A glutamate sits on a helix of our target, a bacterial DUF2294 domain-containing protein, where both helices of a 65-residue minibinder meet it. Beside it runs a strip of mostly hydrophobic side chains.

Target sequence: MIRPLLHKTKGQIEAEISDALTRFEKEHMGRGPLETKTYILEDMIIVRFRGVLTRSELALAKSDKNARARELIKLVRIELIENGRDELEDKIRSLTRRRVRSLHTDISTATGEKVIIFTLDRPIEFD

Starting binder: SMMEELRELFRQFDDVLRRRLEFVRRNSGDEERIEYLRRLLRILDEVFKEVMRERREEERRRARQ

Backbone model:
């Protein structure tokens, strides 16, 4: 017997995921993104963030002399996600009743945009 | 100040990497992953020193003008 997610629409779950990811970003970097938008597409959850780089990260990213610094921003932010991976996957499971199969992420240091894509063990079903 | 914000940023980056390293050491012990994280910590230290030196030089130049 398959039960739908009780009394929640796709948009409500998307909003809850956005809120959770915004809080995660705030807690780990001291400030939240300017915008977080979530799209559920069957067995994928795409979370797009805007304005994720702090003032100091932006200053660091602007220096052509510090190409290593720009790459370091990206690499450390990947490890930051890994530090909180269990927390994020647990939250996705609680909100969708699906297990995370894989997680993919990247940041544009040019625009300050970030994407996280969760793939799931099976598609999310709504009422 | 920007220099203070940069010091805090690098401290935060260091904390992220060291927590990650400890987790990998305790749970999987994956030597390739451990060496990668240690290399990142070395690079972080090198970049930090370079960035702080450059910022101090820039501020000294502006003060003379």

That glutamate is E79. Every structure here, and every rise or fall in binding, is a computed prediction that no measurement has confirmed. Each replacement is made in the binder, on the running best, which is initially the starting design.

## Mutant 1: F10V and L37M

Q: F10, on binder helix 1, touches target L60; L37, on helix 2, touches target E79. Is the F10V/L37M mutant predicted to be a poorer binder than the running best?

A: Yes, it is predicted to be poorer. V10 makes no lasting contact, while M37 still meets E79. Valine may be too short, but the two effects cannot be separated.

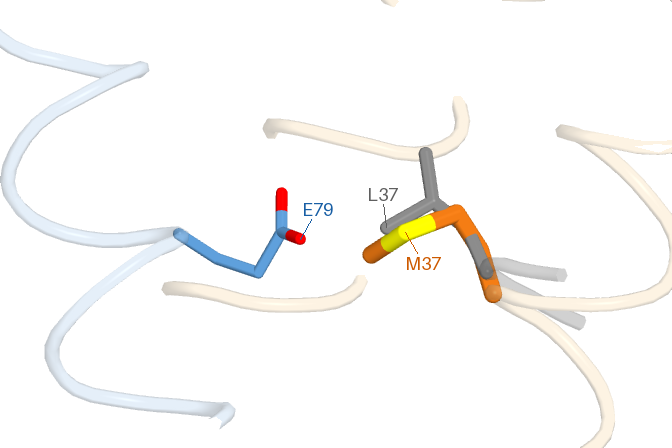
L37M beside target E79, with the old side chain gray, the new one orange and the target blue. Each close-up shows one of several predicted models, with close polar atoms joined by dashes; a bond that most other predictions lack is treated as absent in the text.

## Mutant 2: R20K and L37F

Q: R20, on helix 1, forms salt bridges with target E79 and E82 and touches N83; L37 rests against E79. What happens to binding with R20K and L37F?

A: Predicted binding weakens. F37 still touches E79. K20 bridges to E79 and hydrogen-bonds to N83 but loses E82, perhaps for lack of reach, though either replacement could be responsible.

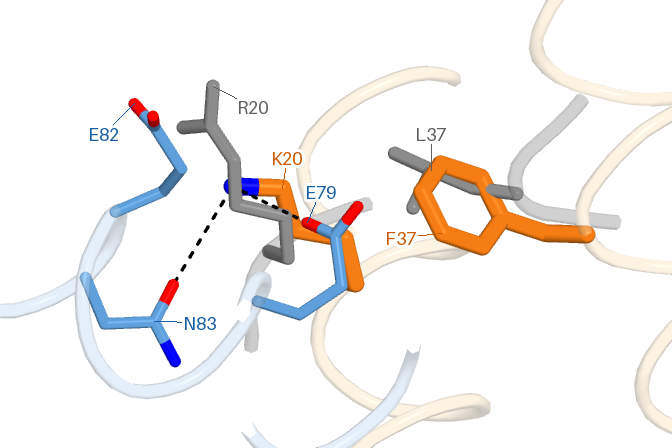
R20K and L37F with target E79, E82 and N83.

## Mutant 3: R33W

Q: R33, on helix 2, also forms a salt bridge with target E79. Would R33W be expected to bind less well?

A: Yes, weaker binding is expected. Tryptophan only grazes E79, and its neutral ring probably cannot make up for the lost charge pair.

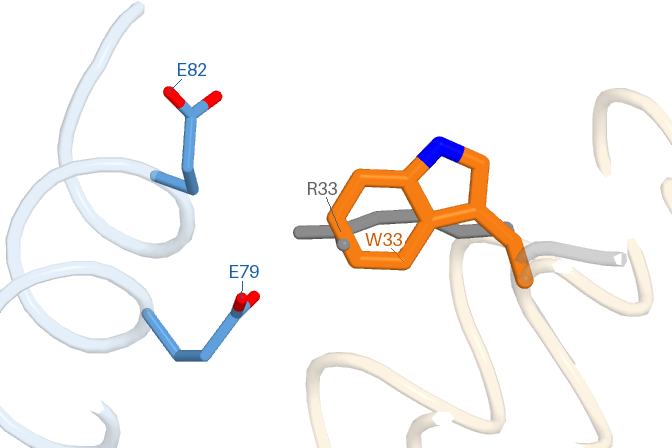
R33W near target E79 and E82.

## Mutant 4: L37E

Q: Return to L37, lying against target E79. Is L37E modelled as a poorer binder than the running best?

A: Yes, poorer in the prediction. E37 has no stable hold on the target, and binder V16 loses its backbone hydrogen bond to target N83. The two glutamates likely repel each other.

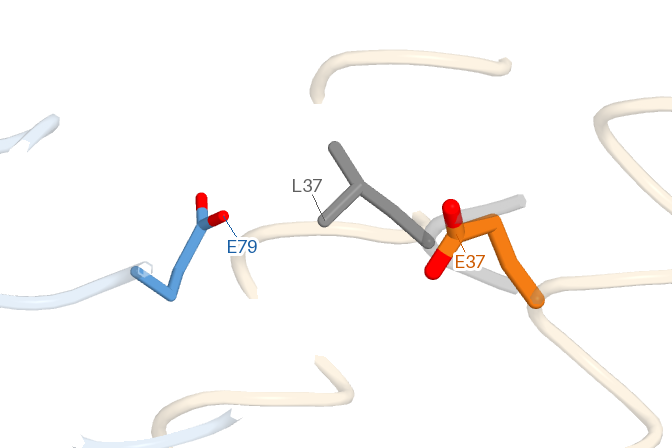
L37E beside target E79.

## Mutant 5: F13E

Q: F13, on helix 1, nestles against target E57, I73 and V76. What happens if we go with F13E?

A: Modelled binding gets weaker. The binder docks differently, with E13 hydrogen-bonding to target S56. A carboxylate probably suits neither the hydrophobic patch nor the acidic E57.

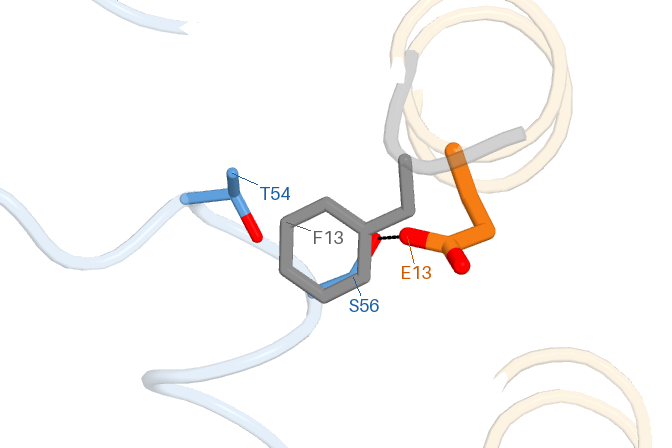
F13E with target T54 and S56, the old binder overlaid on the new pose.

## Mutant 6: L9A

Q: L9, on helix 1, covers target S56 and E57. Would weaker binding be expected from L9A?

A: Yes, that is the prediction. Alanine touches target S56 and L60 but not E57, and nearby contacts rearrange. Leucine's length presumably fills this spot better.

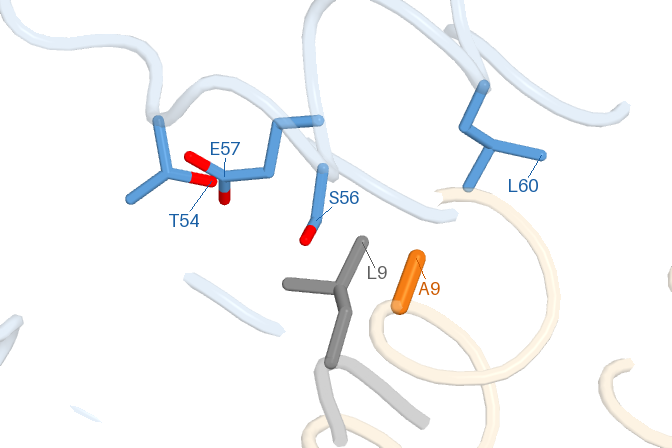
L9A with target T54, S56, E57 and L60.

## Mutant 7: V51L

Q: V51, on helix 2, leans on target L60. Is V51L predicted to be a poorer binder?

A: Yes, it is computed to be poorer. Leucine, although larger, hardly reaches L60, and binder V47 loses target A69. Valine's compact shape may simply fit better.

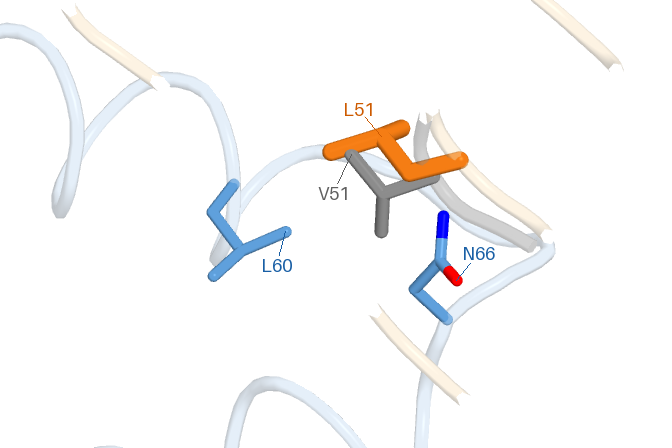
V51L near target L60 and N66.

## Mutant 8: L6F

Q: L6, on helix 1, touches target S56. What happens to binding with L6F?

A: Nothing really; predicted binding is roughly unchanged. The ring spreads over target S56, A59 and L60, so a wider footprint need not bring a gain. We keep L6.

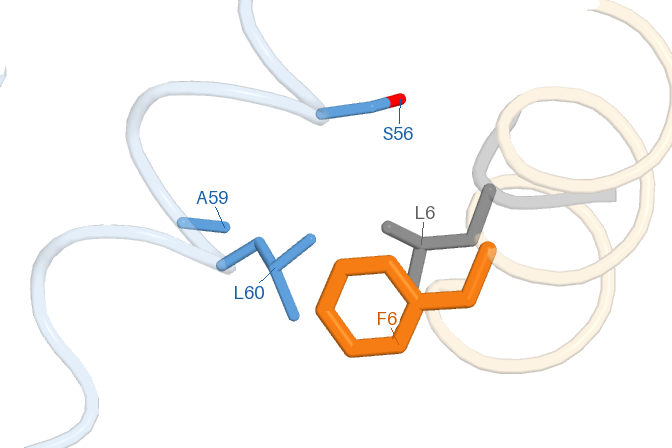
L6F with target S56, A59 and L60.

## Mutant 9: R20Y

Q: Recall that R20 engages target E79, E82 and N83. Would R20Y be expected to bind less well?

A: Yes, far weaker binding is predicted. The mutant cannot be placed reliably on the target, so blaming the lost salt bridges remains a guess.

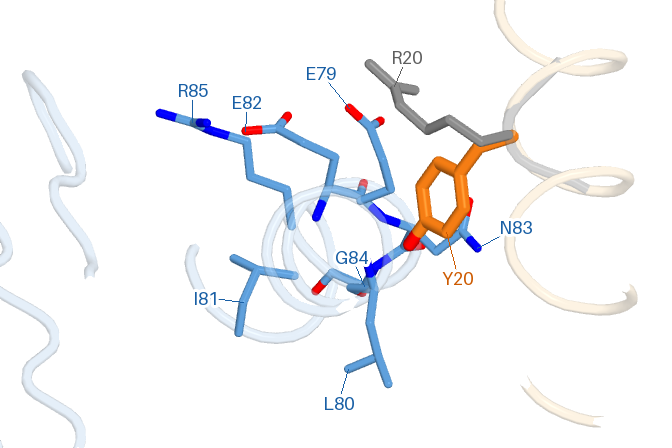
R20Y overlaid on the earlier design's pose, near target E79, E82 and N83.

## Mutant 10: R20L

Q: R20L offers those same target residues a hydrophobic side chain. Is it computed to be a poorer binder than the running best?

A: Yes, much poorer by prediction. Leucine touches target E79 and N83 but forms no salt bridges, the likely cause. Binder V16 also loses much of its contact.

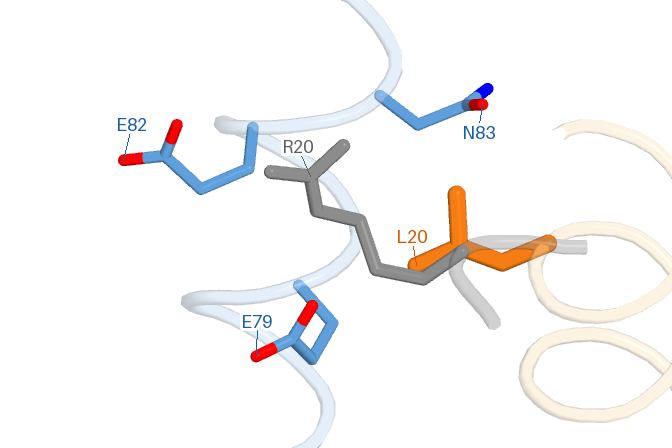
R20L with target E79, E82 and N83.

## Mutant 11: R20K

Q: R20K, now alone, keeps a positive charge facing target E79 and E82. What happens to binding?

A: It is predicted to get far weaker. Lysine retains only the E79 bridge, suggesting that arginine's reach and broad guanidinium group matter beyond charge. The contacts do not clearly explain why the drop is milder alongside L37F.

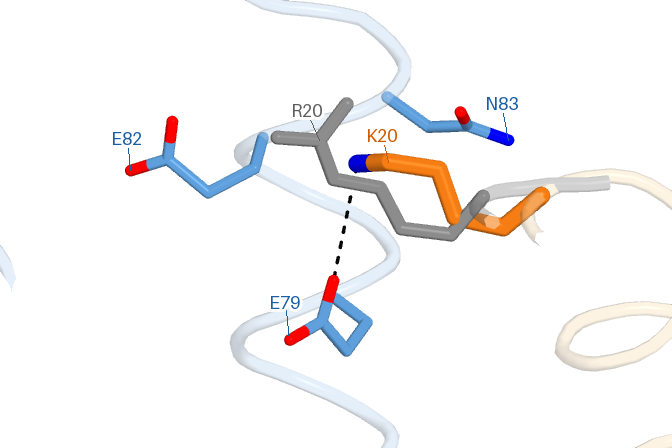
R20K with target E79, E82 and N83.

## Mutant 12: I43F

Q: I43, on helix 2, just brushes target R68 and L72. Would I43F be expected to bind less well?

A: No; better binding is predicted. Phenylalanine lies against target R68, E71, L72 and L75, apparently filling space that isoleucine leaves open. Binder F10 and F13 also reach L72. This becomes the running best.

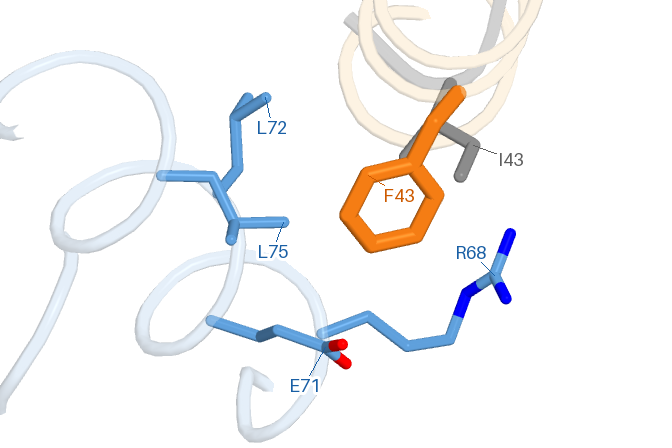
I43F with target R68, E71, L72 and L75.

## Mutant 13: R62A

Q: R62, near the end of helix 2, has no lasting target contact. Is R62A modelled as a poorer binder?

A: No, it is predicted to be equivalent. Alanine makes no lasting contact either, as suits a position outside the interface. R62 stays.

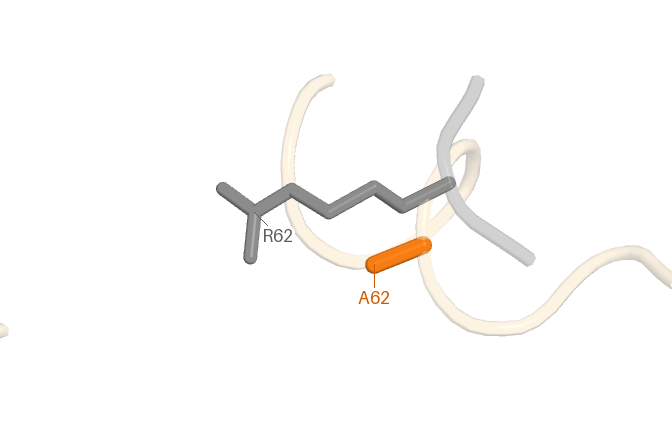
R62A, with no target residue near enough to draw.

## Mutant 14: R55Q

Q: The binder's own R55, on helix 2, skims target A59. What happens if we go with R55Q?

A: Computed binding hardly moves. Glutamine gives up that faint contact, which probably contributes little. The running best stands.

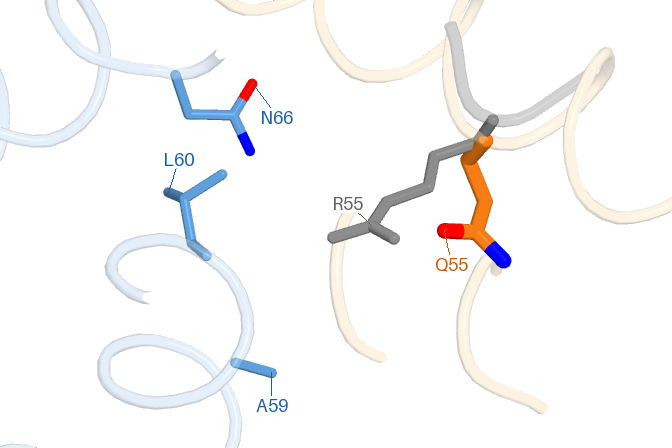
R55Q near target A59, L60 and N66.

## Mutant 15: R20Y with F43 in place

Q: In the running best, R20 still bridges to target E79 and E82 and touches N83. Would weaker binding be expected from R20Y here?

A: Yes, weaker binding is predicted. Tyrosine meets E82 and N83 but leaves E79, and binder V16 and L17 lose target V76. The missing salt bridges are again a plausible cause.

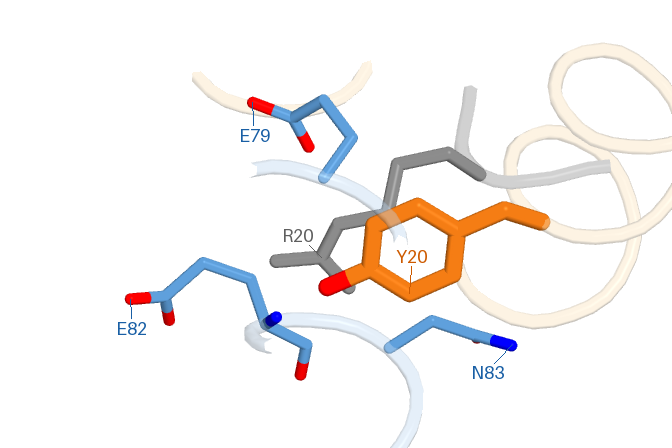
R20Y with target E79, E82 and N83.

## Mutant 16: Q12F and F48M

Q: Neither Q12, on helix 1, nor F48, on helix 2, steadily touches the target. Is the Q12F/F48M mutant computed to be a poorer binder?

A: No, it is predicted to be better. F12 reaches target M29 and L80, while M48 stays off the interface. The new hydrophobic contact could explain the gain, but neither replacement is tested alone. Both join the running best.

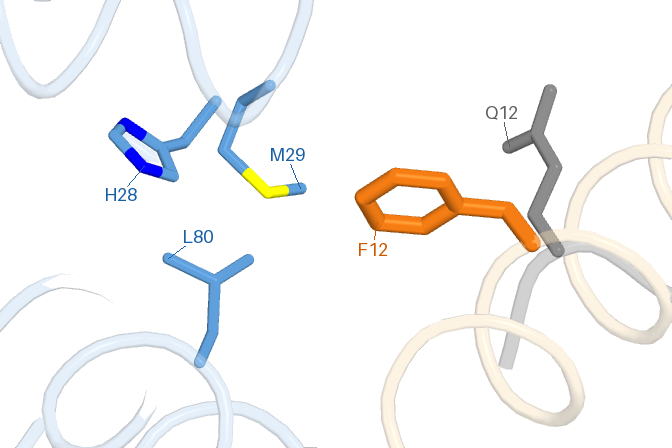
Q12F with target H28, M29 and L80.

## Mutant 17: F43W

Q: F43 lies against target R68, E71, L72 and L75. What happens to binding with F43W?

A: It weakens in the prediction. Tryptophan keeps the same partners, but binder L6 loses target L60, and binder F13 loses L72. The larger ring may nudge helix 1 away.

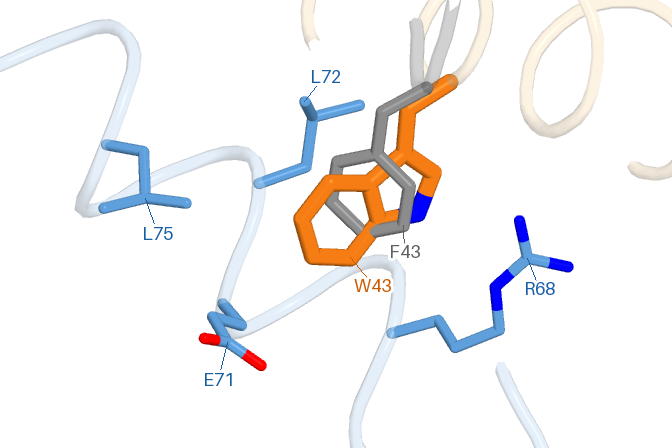
F43W with target R68, E71, L72 and L75.

## Mutant 18: F13Y

Q: F13 now touches target E57, L72, I73 and V76. Would F13Y be expected to bind less well?

A: No; better binding is expected. Tyrosine keeps those contacts and adds a hydrogen bond to E57, so it seems to satisfy both the hydrophobic patch and its polar edge. F13Y enters the running best.

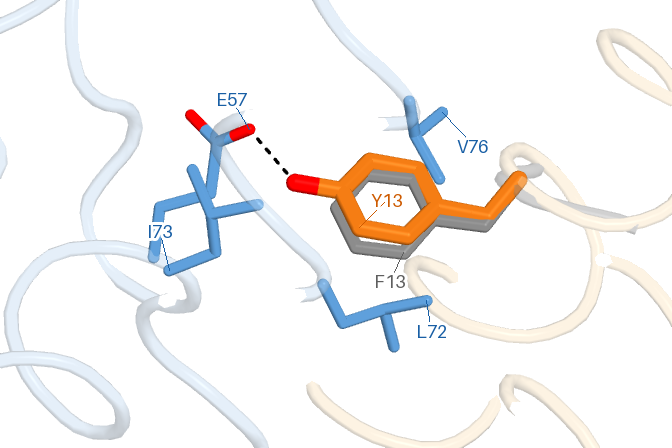
F13Y with target E57, L72, I73 and V76.

## Mutant 19: E54N

Q: E54, on helix 2, scarcely reaches target N66. Is E54N predicted to be a poorer binder?

A: No, it is modelled as equivalent. Asparagine has no lasting contact, suggesting that the original one matters little. We keep E54.

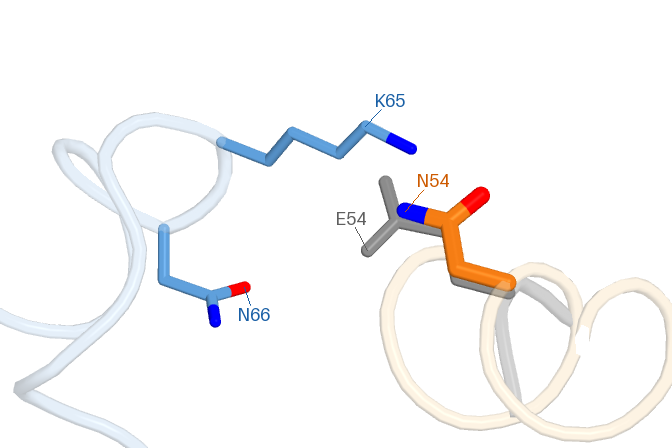
E54N near target K65 and N66.

## What this target wants

The overall best carries Q12F, F13Y, I43F and F48M, and is predicted to bind far better than the start, with a confidently modelled interface.

Final binder: SMMEELRELFRFYDDVLRRRLEFVRRNSGDEERIEYLRRLLRFLDEVMKEVMRERREEERRRARQ

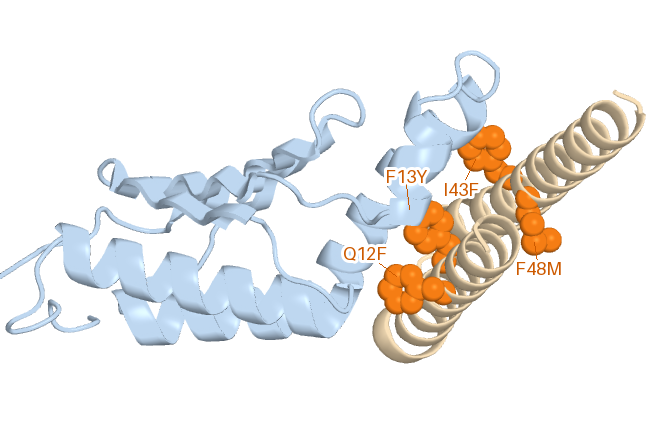
The final complex, with the target pale blue, the binder pale orange and the replaced side chains as orange spheres.

At the acidic end of the site, around target E79, the predictions favor arginine at binder positions 20 and 33, with leucine at 37. Along the hydrophobic strip they favor fitted aromatic rings: phenylalanine at 43 against target L72 and L75, and tyrosine at 13, hydrogen-bonded to target E57. Phenylalanine at 12, over target M29 and L80, is favored at least in company with F48M. Binder L9 and V51 are preferred to the alternatives tried. Binder V16, L17, L40, L44 and V47 supply further packing, and E46 and E50 pair with target R68, though none of these is varied.

The predictions argue against lysine, leucine or tyrosine at 20, glutamate at 13 or 37, and tryptophan at 33 or 43. Added bulk appears to pay only where the target has room for it.